# Editing a minibinder for an archaeal B3/B4 domain protein

The target is a B3/B4 tRNA-binding domain-containing protein from Archaea.

Target sequence: MQISLTENLKEKYPVSIFGNLIIRGVPNRKRNETLEKRKQSLEREIRENYADVDKDTMIQYYNTYFEIWKKTYPIEYQINTVKRGGKFPKVSVLVDCMFIAELKSRILTSGHDLDEINGDLSFDVSQGGEQYLKINGQKQELKKNDVILTDNEGILASILYGPARRTSISIKTKNALFFAWCPYSLDEEIIRSHLNEIFLNLNGVFESITSESQLIRP

Starting binder: MKMTKEELAEELVKRYIKDGSLPFIVRYLPGSDLDEYDFENLTEEQFQVVKNVLLEEYDEEDLEEMLKDN

All structures and binding effects here are computed rather than measured, so they may be mistaken.

## Candidate 1: Pro30Val

Problem: The reference, meaning the best design so far, is initially the starting binder. Its Pro30, in helix 2, only grazes target Lys134 and Asn136. Would Pro30Val hurt how this binder sticks to the target?

Solution: No, it is predicted to help greatly, and this candidate becomes the reference. The Val30 backbone hydrogen-bonds to target Asn136. Proline lacks a backbone NH and restricts the chain, so replacing it probably makes this bond possible.

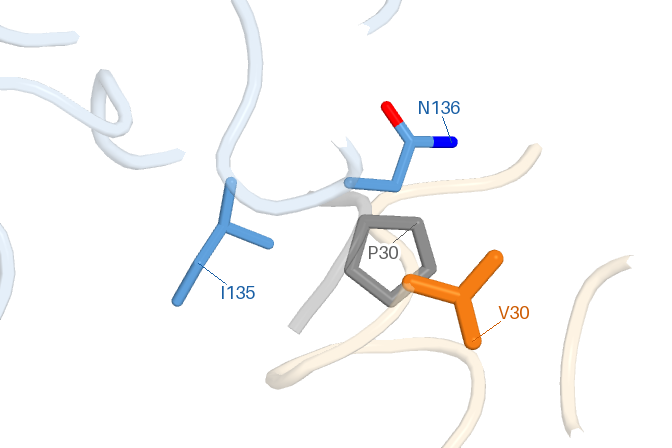
Pro30Val beside target Ile135 and Asn136, with the old side chain gray, the new one orange and target residues blue. The close-ups each come from a single predicted structure, whose polar contacts are dashed; the text goes by what most predictions agree on, which may be fewer bonds.

## Candidate 2: Arg27His and Val30Ile

Problem: In binder helix 2, Arg27 touches target Pro74, forms a salt bridge with Glu102, and hydrogen-bonds to Gln78 and the Thr109 backbone. Binder Val30 bonds to target Asn136. Can the Arg27His and Val30Ile variant out-bind the reference?

Solution: No, it is predicted to fall far short. Ile30 keeps the backbone bond, but His27 retains only target Pro74 and Gln78. The shorter, mostly neutral histidine is the likelier cause, although neither edit is tested alone.

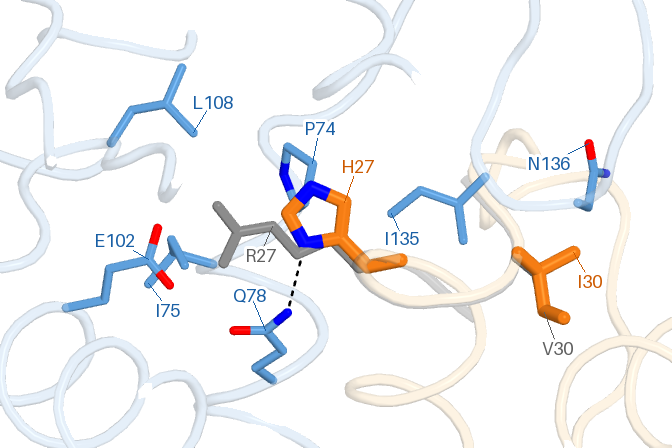
Arg27His and Val30Ile with target Pro74, Gln78, Glu102 and Asn136.

## Candidate 3: Asp19Val and Phe24Ser

Problem: Asp19, in binder helix 1, shares a backbone hydrogen bond with target Lys87. Phe24, in binder helix 2, nestles among target Gln78, Val82, Phe88, Pro89, Phe99 and Leu103. What is the expected binding outcome of Asp19Val with Phe24Ser?

Solution: Binding is expected to diminish sharply. The binder cannot be placed reliably, so its new contacts are unknown. A small, polar serine would plausibly leave the hydrophobic pocket empty, though Asp19Val may contribute.

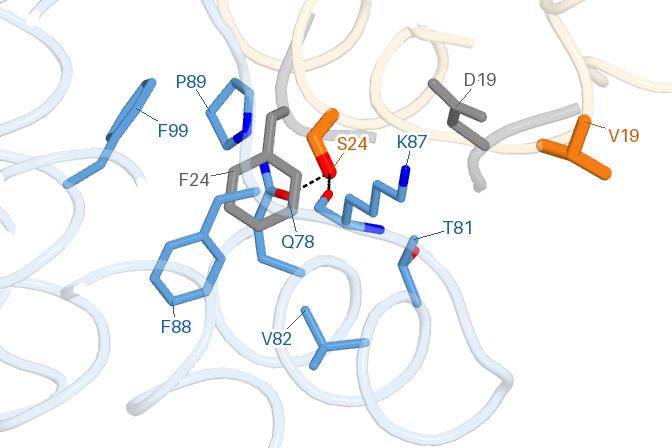
Phe24Ser and Asp19Val with target Val82, Lys87, Phe88 and Phe99.

## Candidate 4: Ile25Glu and Leu29Glu

Problem: In binder helix 2, Ile25 rests on target Pro89, while Leu29 brushes target Val91, Ile135 and Asn136. True or false: Ile25Glu with Leu29Glu would boost affinity.

Solution: False; predicted affinity drops steeply. Glu29 gains hydrogen bonds to target Lys134, Ile135 and Asn136, but Glu25 only skims target Pro89 and Val91. Stripping water from charges beside this nonpolar surface probably costs more than the new bonds repay.

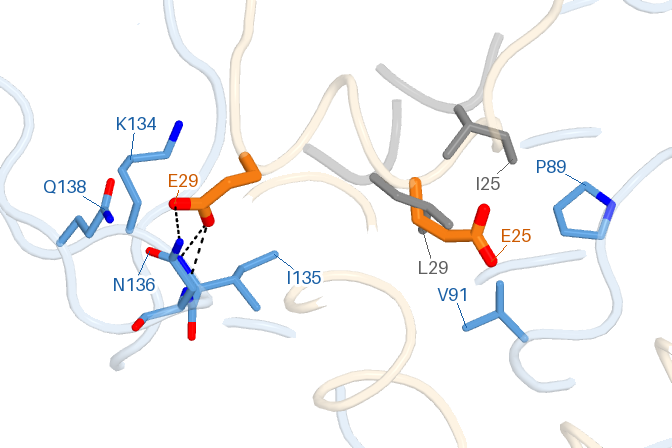
Leu29Glu and Ile25Glu, with the old binder laid onto the new pose, near target Pro89, Val91, Lys134 and Asn136.

## Candidate 5: Glu56Asp and Glu65Asp

Problem: Binder Glu56 (helix 3) and Glu65 (helix 4) form salt bridges with target Arg165 and Arg31, respectively. Is the Glu56Asp and Glu65Asp variant predicted to strengthen or weaken binding?

Solution: Neither; predicted binding stays about the same, and the reference stands. Both shortened side chains lose their bridges. These may be worth little, or new hydrogen bonds from binder Tyr28 to target Gln78 and Glu102 may compensate.

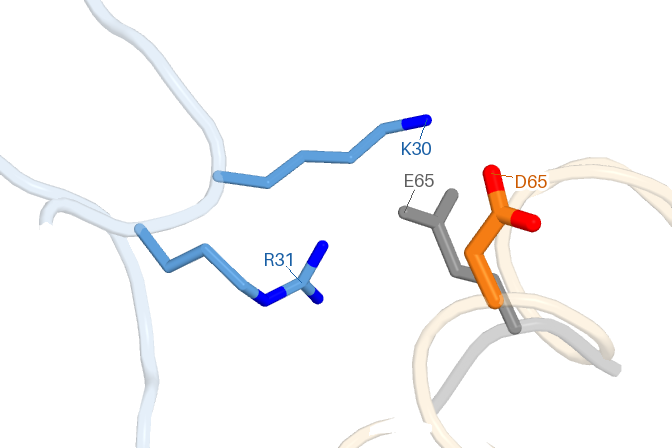
Glu65Asp with target Lys30 and Arg31.

## Candidate 6: Glu56Asp and Met66Asp

Problem: Binder Glu56 pairs with target Arg165, while Met66, in binder helix 4, hardly reaches target Lys90. Would Glu56Asp with Met66Asp hurt binding?

Solution: No, the pair is predicted to help, and both edits enter the reference. Asp56 holds the bridge this time, and Asp66 gains one to target Lys30 as binder Asp62 loses its own. Extra negative charge near the target's lysines is a plausible reason, though Met66Asp is not isolated.

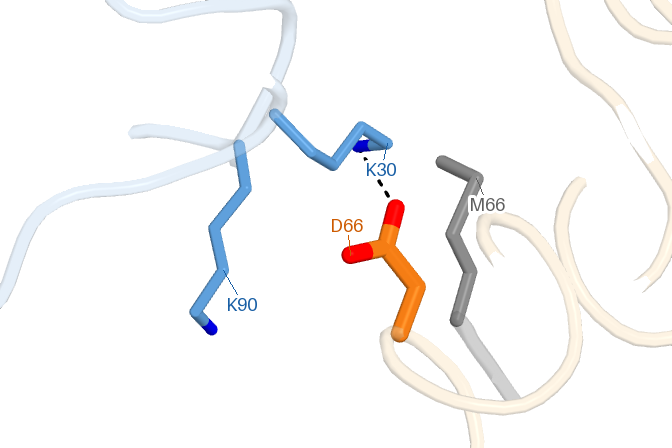
Met66Asp with target Lys30 and Lys90.

## Candidate 7: Arg27Met

Problem: Binder Arg27 now lies against target Pro74, Gln78 and Phe99, with polar links to Gln78, Glu102 and the Thr109 backbone. Can the Arg27Met variant out-bind the reference?

Solution: No, its modelled binding falls far short. Met27 still touches target Pro74 and Gln78 but makes none of the polar links. This single edit suggests that a long side chain is not enough: the site favors arginine's charged, hydrogen-donating tip.

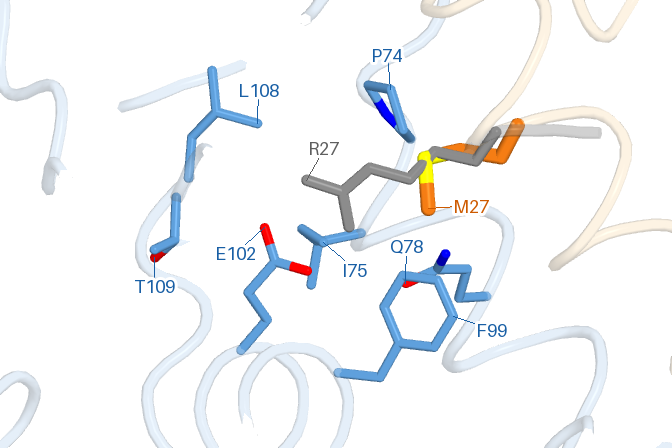
Arg27Met with target Pro74, Gln78, Glu102 and Thr109.

## Candidate 8: Asp33Ala and Asp62Asn

Problem: Asp33, in a binder loop, forms salt bridges with target Lys71 and Lys134. Asp62, in binder helix 4, touches target Lys30. What is the expected binding outcome of Asp33Ala with Asp62Asn?

Solution: Much weaker binding is expected. No dependable bound arrangement emerges, so new contacts cannot be read. Both edits remove negative charge near target lysines, and losing the Asp33 bridges may matter more, but the effects cannot be separated.

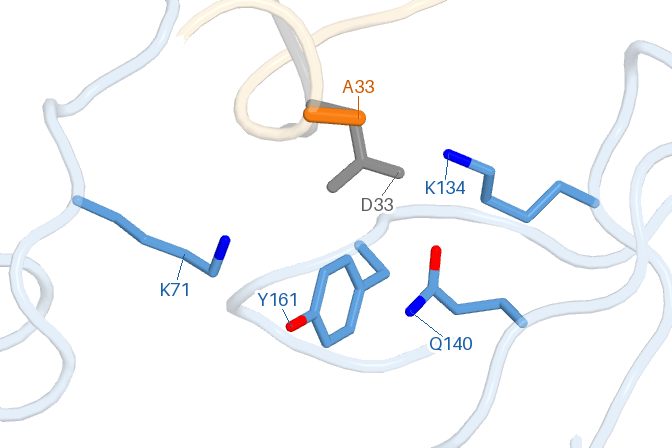
Asp33Ala with target Lys71, Lys134 and Tyr161.

## Candidate 9: Leu34Ala

Problem: Binder loop residue Leu34 leans on target Pro74 and Tyr77. True or false: Leu34Ala would boost affinity.

Solution: False; predicted affinity stays level, and the reference is unchanged. Ala34 still reaches target Tyr77 but not Pro74, suggesting that leucine's extra bulk adds little here.

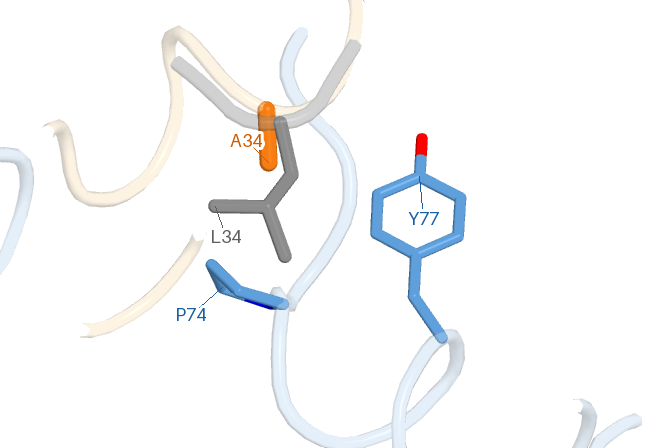
Leu34Ala with target Pro74 and Tyr77.

## Candidate 10: Val49Ala and Glu57Lys

Problem: In binder helix 3, Val49 lightly touches target Asn136 and Gln138, and Glu57 sits against target Ser170. Is the Val49Ala and Glu57Lys variant predicted to strengthen or weaken binding?

Solution: Neither; predicted binding is similar, so neither edit is kept. Ala49 has no lasting contact, and Lys57 lies near the likewise positive target Arg165. Water and lysine's flexibility may soften that repulsion.

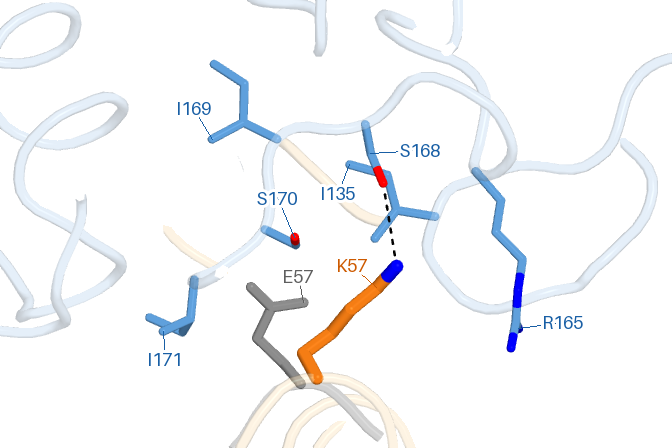
Glu57Lys with target Arg165, Ser170 and Ile171.

## Candidate 11: Phe24Pro and Arg27Glu

Problem: Binder Phe24 fills the pocket around target Phe88 and Phe99, while binder Arg27 pairs with target Glu102. Would Phe24Pro with Arg27Glu hurt how the binder sticks?

Solution: Yes, it is predicted to hurt badly. The binder shifts, with Pro24 touching only target Lys87 and Pro89, and Glu27 hydrogen-bonding to target Thr81. A vacated pocket, a proline within a helix and a reversed charge could all contribute.

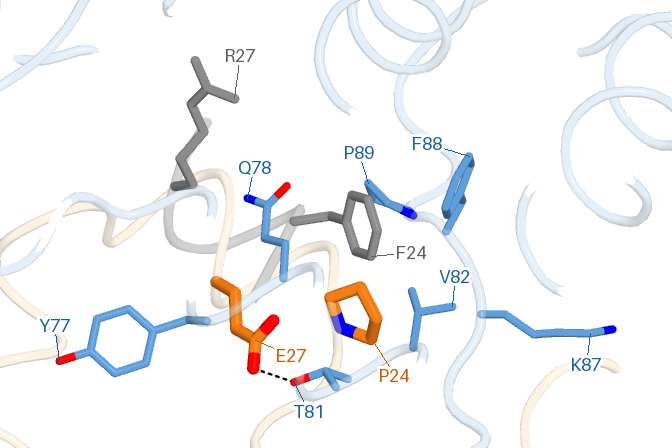
Phe24Pro and Arg27Glu with target Thr81, Lys87, Phe88 and Pro89.

## Candidate 12: Ser32Gly and Val53Arg

Problem: Binder loop residue Ser32 touches target Phe66 and hydrogen-bonds to the target's Leu160 backbone. Val53, in binder helix 3, meets target Asn136. Can the Ser32Gly and Val53Arg variant out-bind the reference?

Solution: Yes, it is predicted to, and it becomes the reference. Gly32 makes a backbone-to-backbone hydrogen bond with target Tyr161, as binder Val30 now does with target Asn136, which Arg53 also touches. Glycine's flexibility may let the loop settle more closely, but either edit could supply the gain.

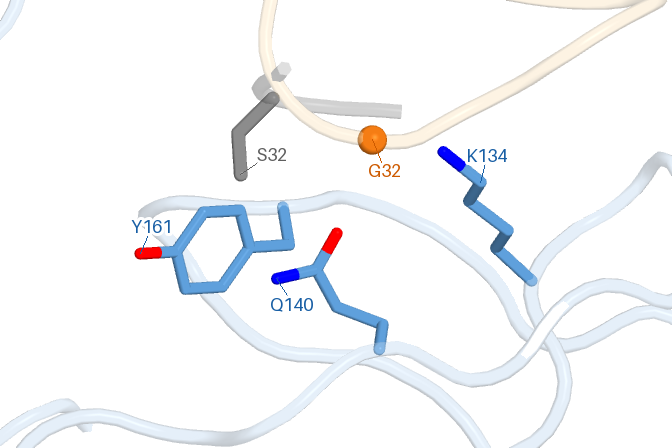
Ser32Gly, with the old binder laid onto the new pose, near target Lys134, Gln140 and Tyr161.

## Candidate 13: Phe24Asn and Tyr28Ser

Problem: Binder Phe24 occupies its hydrophobic pocket. One turn along helix 2, Tyr28 contacts target Val95, Met98, Phe99 and Pro163 and hydrogen-bonds to the Gly111 backbone. What is the expected binding outcome of Phe24Asn with Tyr28Ser?

Solution: Diminished binding is expected. Asn24 touches target Gln78 and Pro89 and bonds to the Lys87 backbone, while Ser28 touches target Pro89 and Phe99. These small polar groups probably cannot replace the surface that the aromatic rings bury.

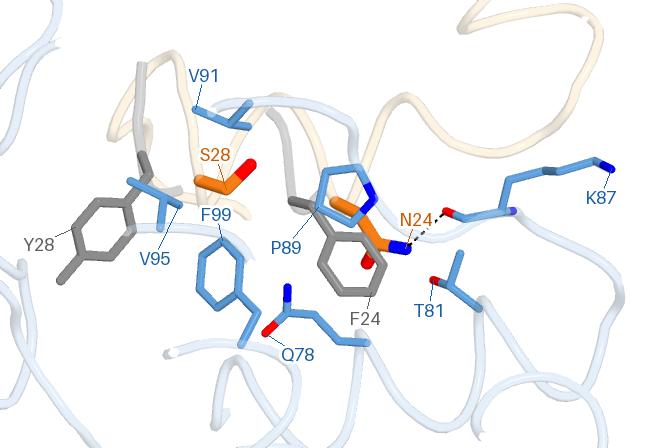
Phe24Asn and Tyr28Ser with target Lys87, Pro89, Val95 and Phe99.

## Candidate 14: Arg27Thr and Val49Tyr

Problem: Binder Arg27 engages target Gln78, Phe99, Glu102 and Thr109, and binder Val49 rests on target Asn136. True or false: Arg27Thr with Val49Tyr would boost affinity.

Solution: False; computed affinity goes down. Thr27 keeps only the hydrogen bond to target Gln78. Tyr49 touches and hydrogen-bonds to target Gln138, apparently too little to offset the missing arginine.

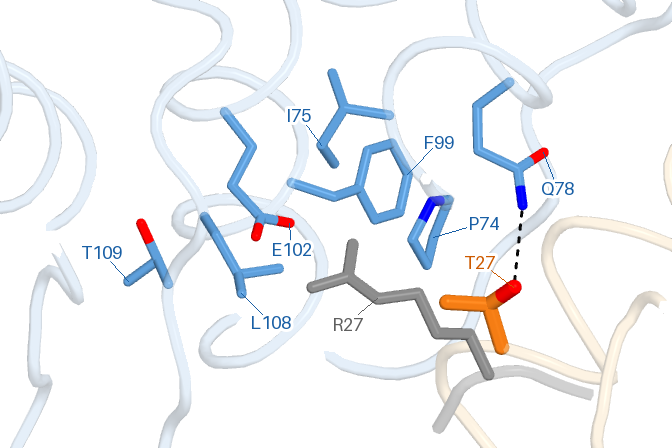
Arg27Thr with target Gln78, Phe99, Glu102 and Thr109.

## Candidate 15: Ser21Ala and Glu57Gln

Problem: Ser21, in binder helix 2, touches target Pro89. Binder Glu57 contacts target Ser170 and hydrogen-bonds to the Ile171 backbone. Is the Ser21Ala and Glu57Gln variant predicted to strengthen or weaken binding?

Solution: Neither; predicted binding holds steady, and the reference stays. Both new residues keep those contacts, which apparently need neither serine's hydroxyl nor glutamate's charge.

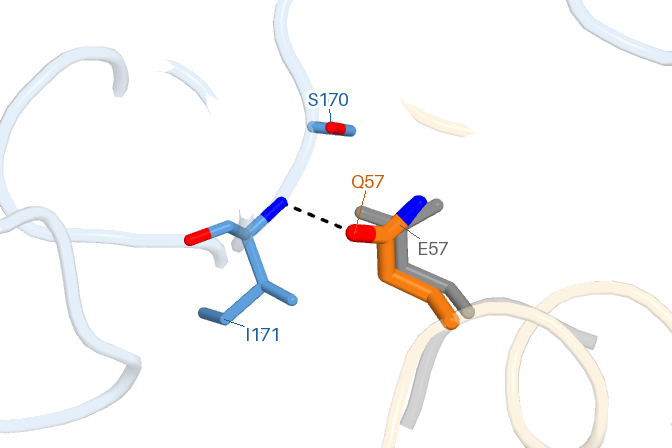
Glu57Gln with target Ser170 and Ile171.

## Candidate 16: Tyr16Ile

Problem: Tyr16, in binder helix 1, makes glancing contact with target Lys30 and Pro89. Would Tyr16Ile hurt binding?

Solution: No, the prediction shows no real effect, and the edit is not kept. Ile16 has no consistent target contact, but the tyrosine probably contributes little to begin with.

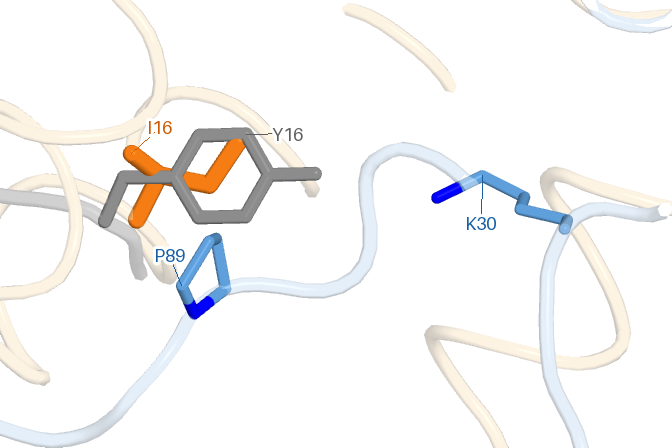
Tyr16Ile with target Lys30 and Pro89.

## Candidate 17: Ser21Ala and Asp62Glu

Problem: Binder Ser21 sits against target Pro89, and binder Asp62 against target Lys30. Can the Ser21Ala and Asp62Glu variant out-bind the reference?

Solution: No, it is predicted to tie, leaving the reference in place. Both contacts persist, probably because position 21 stays small and position 62 stays acidic.

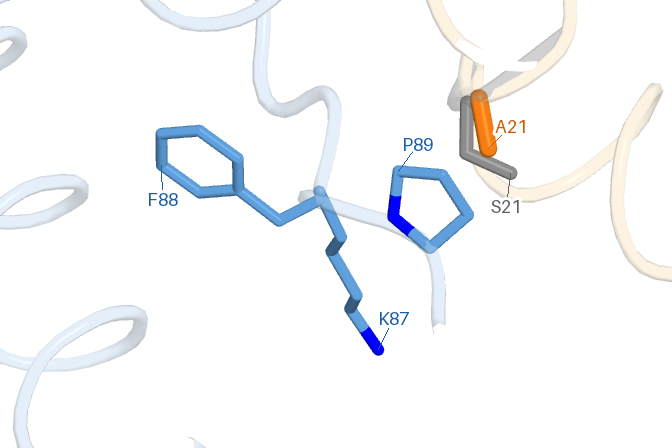
Ser21Ala with target Lys87, Phe88 and Pro89.

## The design with Pro30Val, Ser32Gly, Val53Arg, Glu56Asp and Met66Asp

Candidate 12 is the best overall. Its interface is confidently modelled, and it is predicted to bind far better than the starting binder.

Final sequence: MKMTKEELAEELVKRYIKDGSLPFIVRYLVGGDLDEYDFENLTEEQFQVVKNRLLDEYDEEDLEEDLKDN

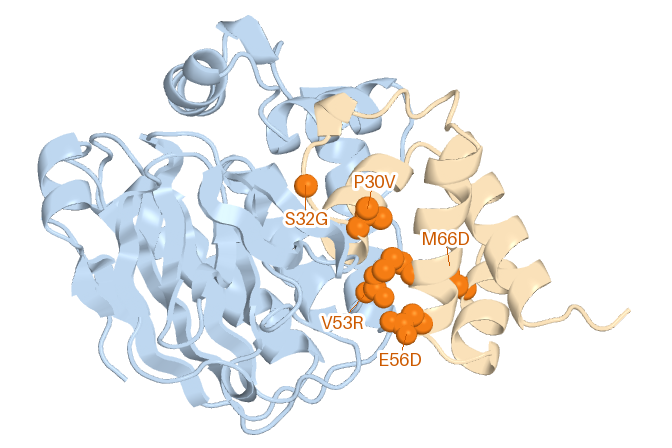
The final complex, with the target pale blue, the binder pale orange and side chains that differ from the start as orange spheres.

## What this target wants from a binder

The predictions favor an interface built on binder helix 2, with aromatic Phe24 and Tyr28 against the hydrophobic surface around target Phe99, and Arg27 reaching target Glu102 and Thr109. The case for Arg27 is clearest, since a single edit tests it. The aromatic residues are judged only from paired edits.

Around this core, they favor valine over proline at binder position 30, and Gly32 together with Arg53, changes accompanied by backbone bonds to target Asn136 and Tyr161. Acidic side chains at binder positions 33 and 66 appear to suit the nearby target lysines. Binder positions 16, 21, 34 and 57 tolerate the substitutions tried.

The predictions argue against shrinking the aromatic residues, replacing Arg27, neutralizing Asp33 and Asp62 together, or making both Ile25 and Leu29 acidic, even when new hydrogen bonds result.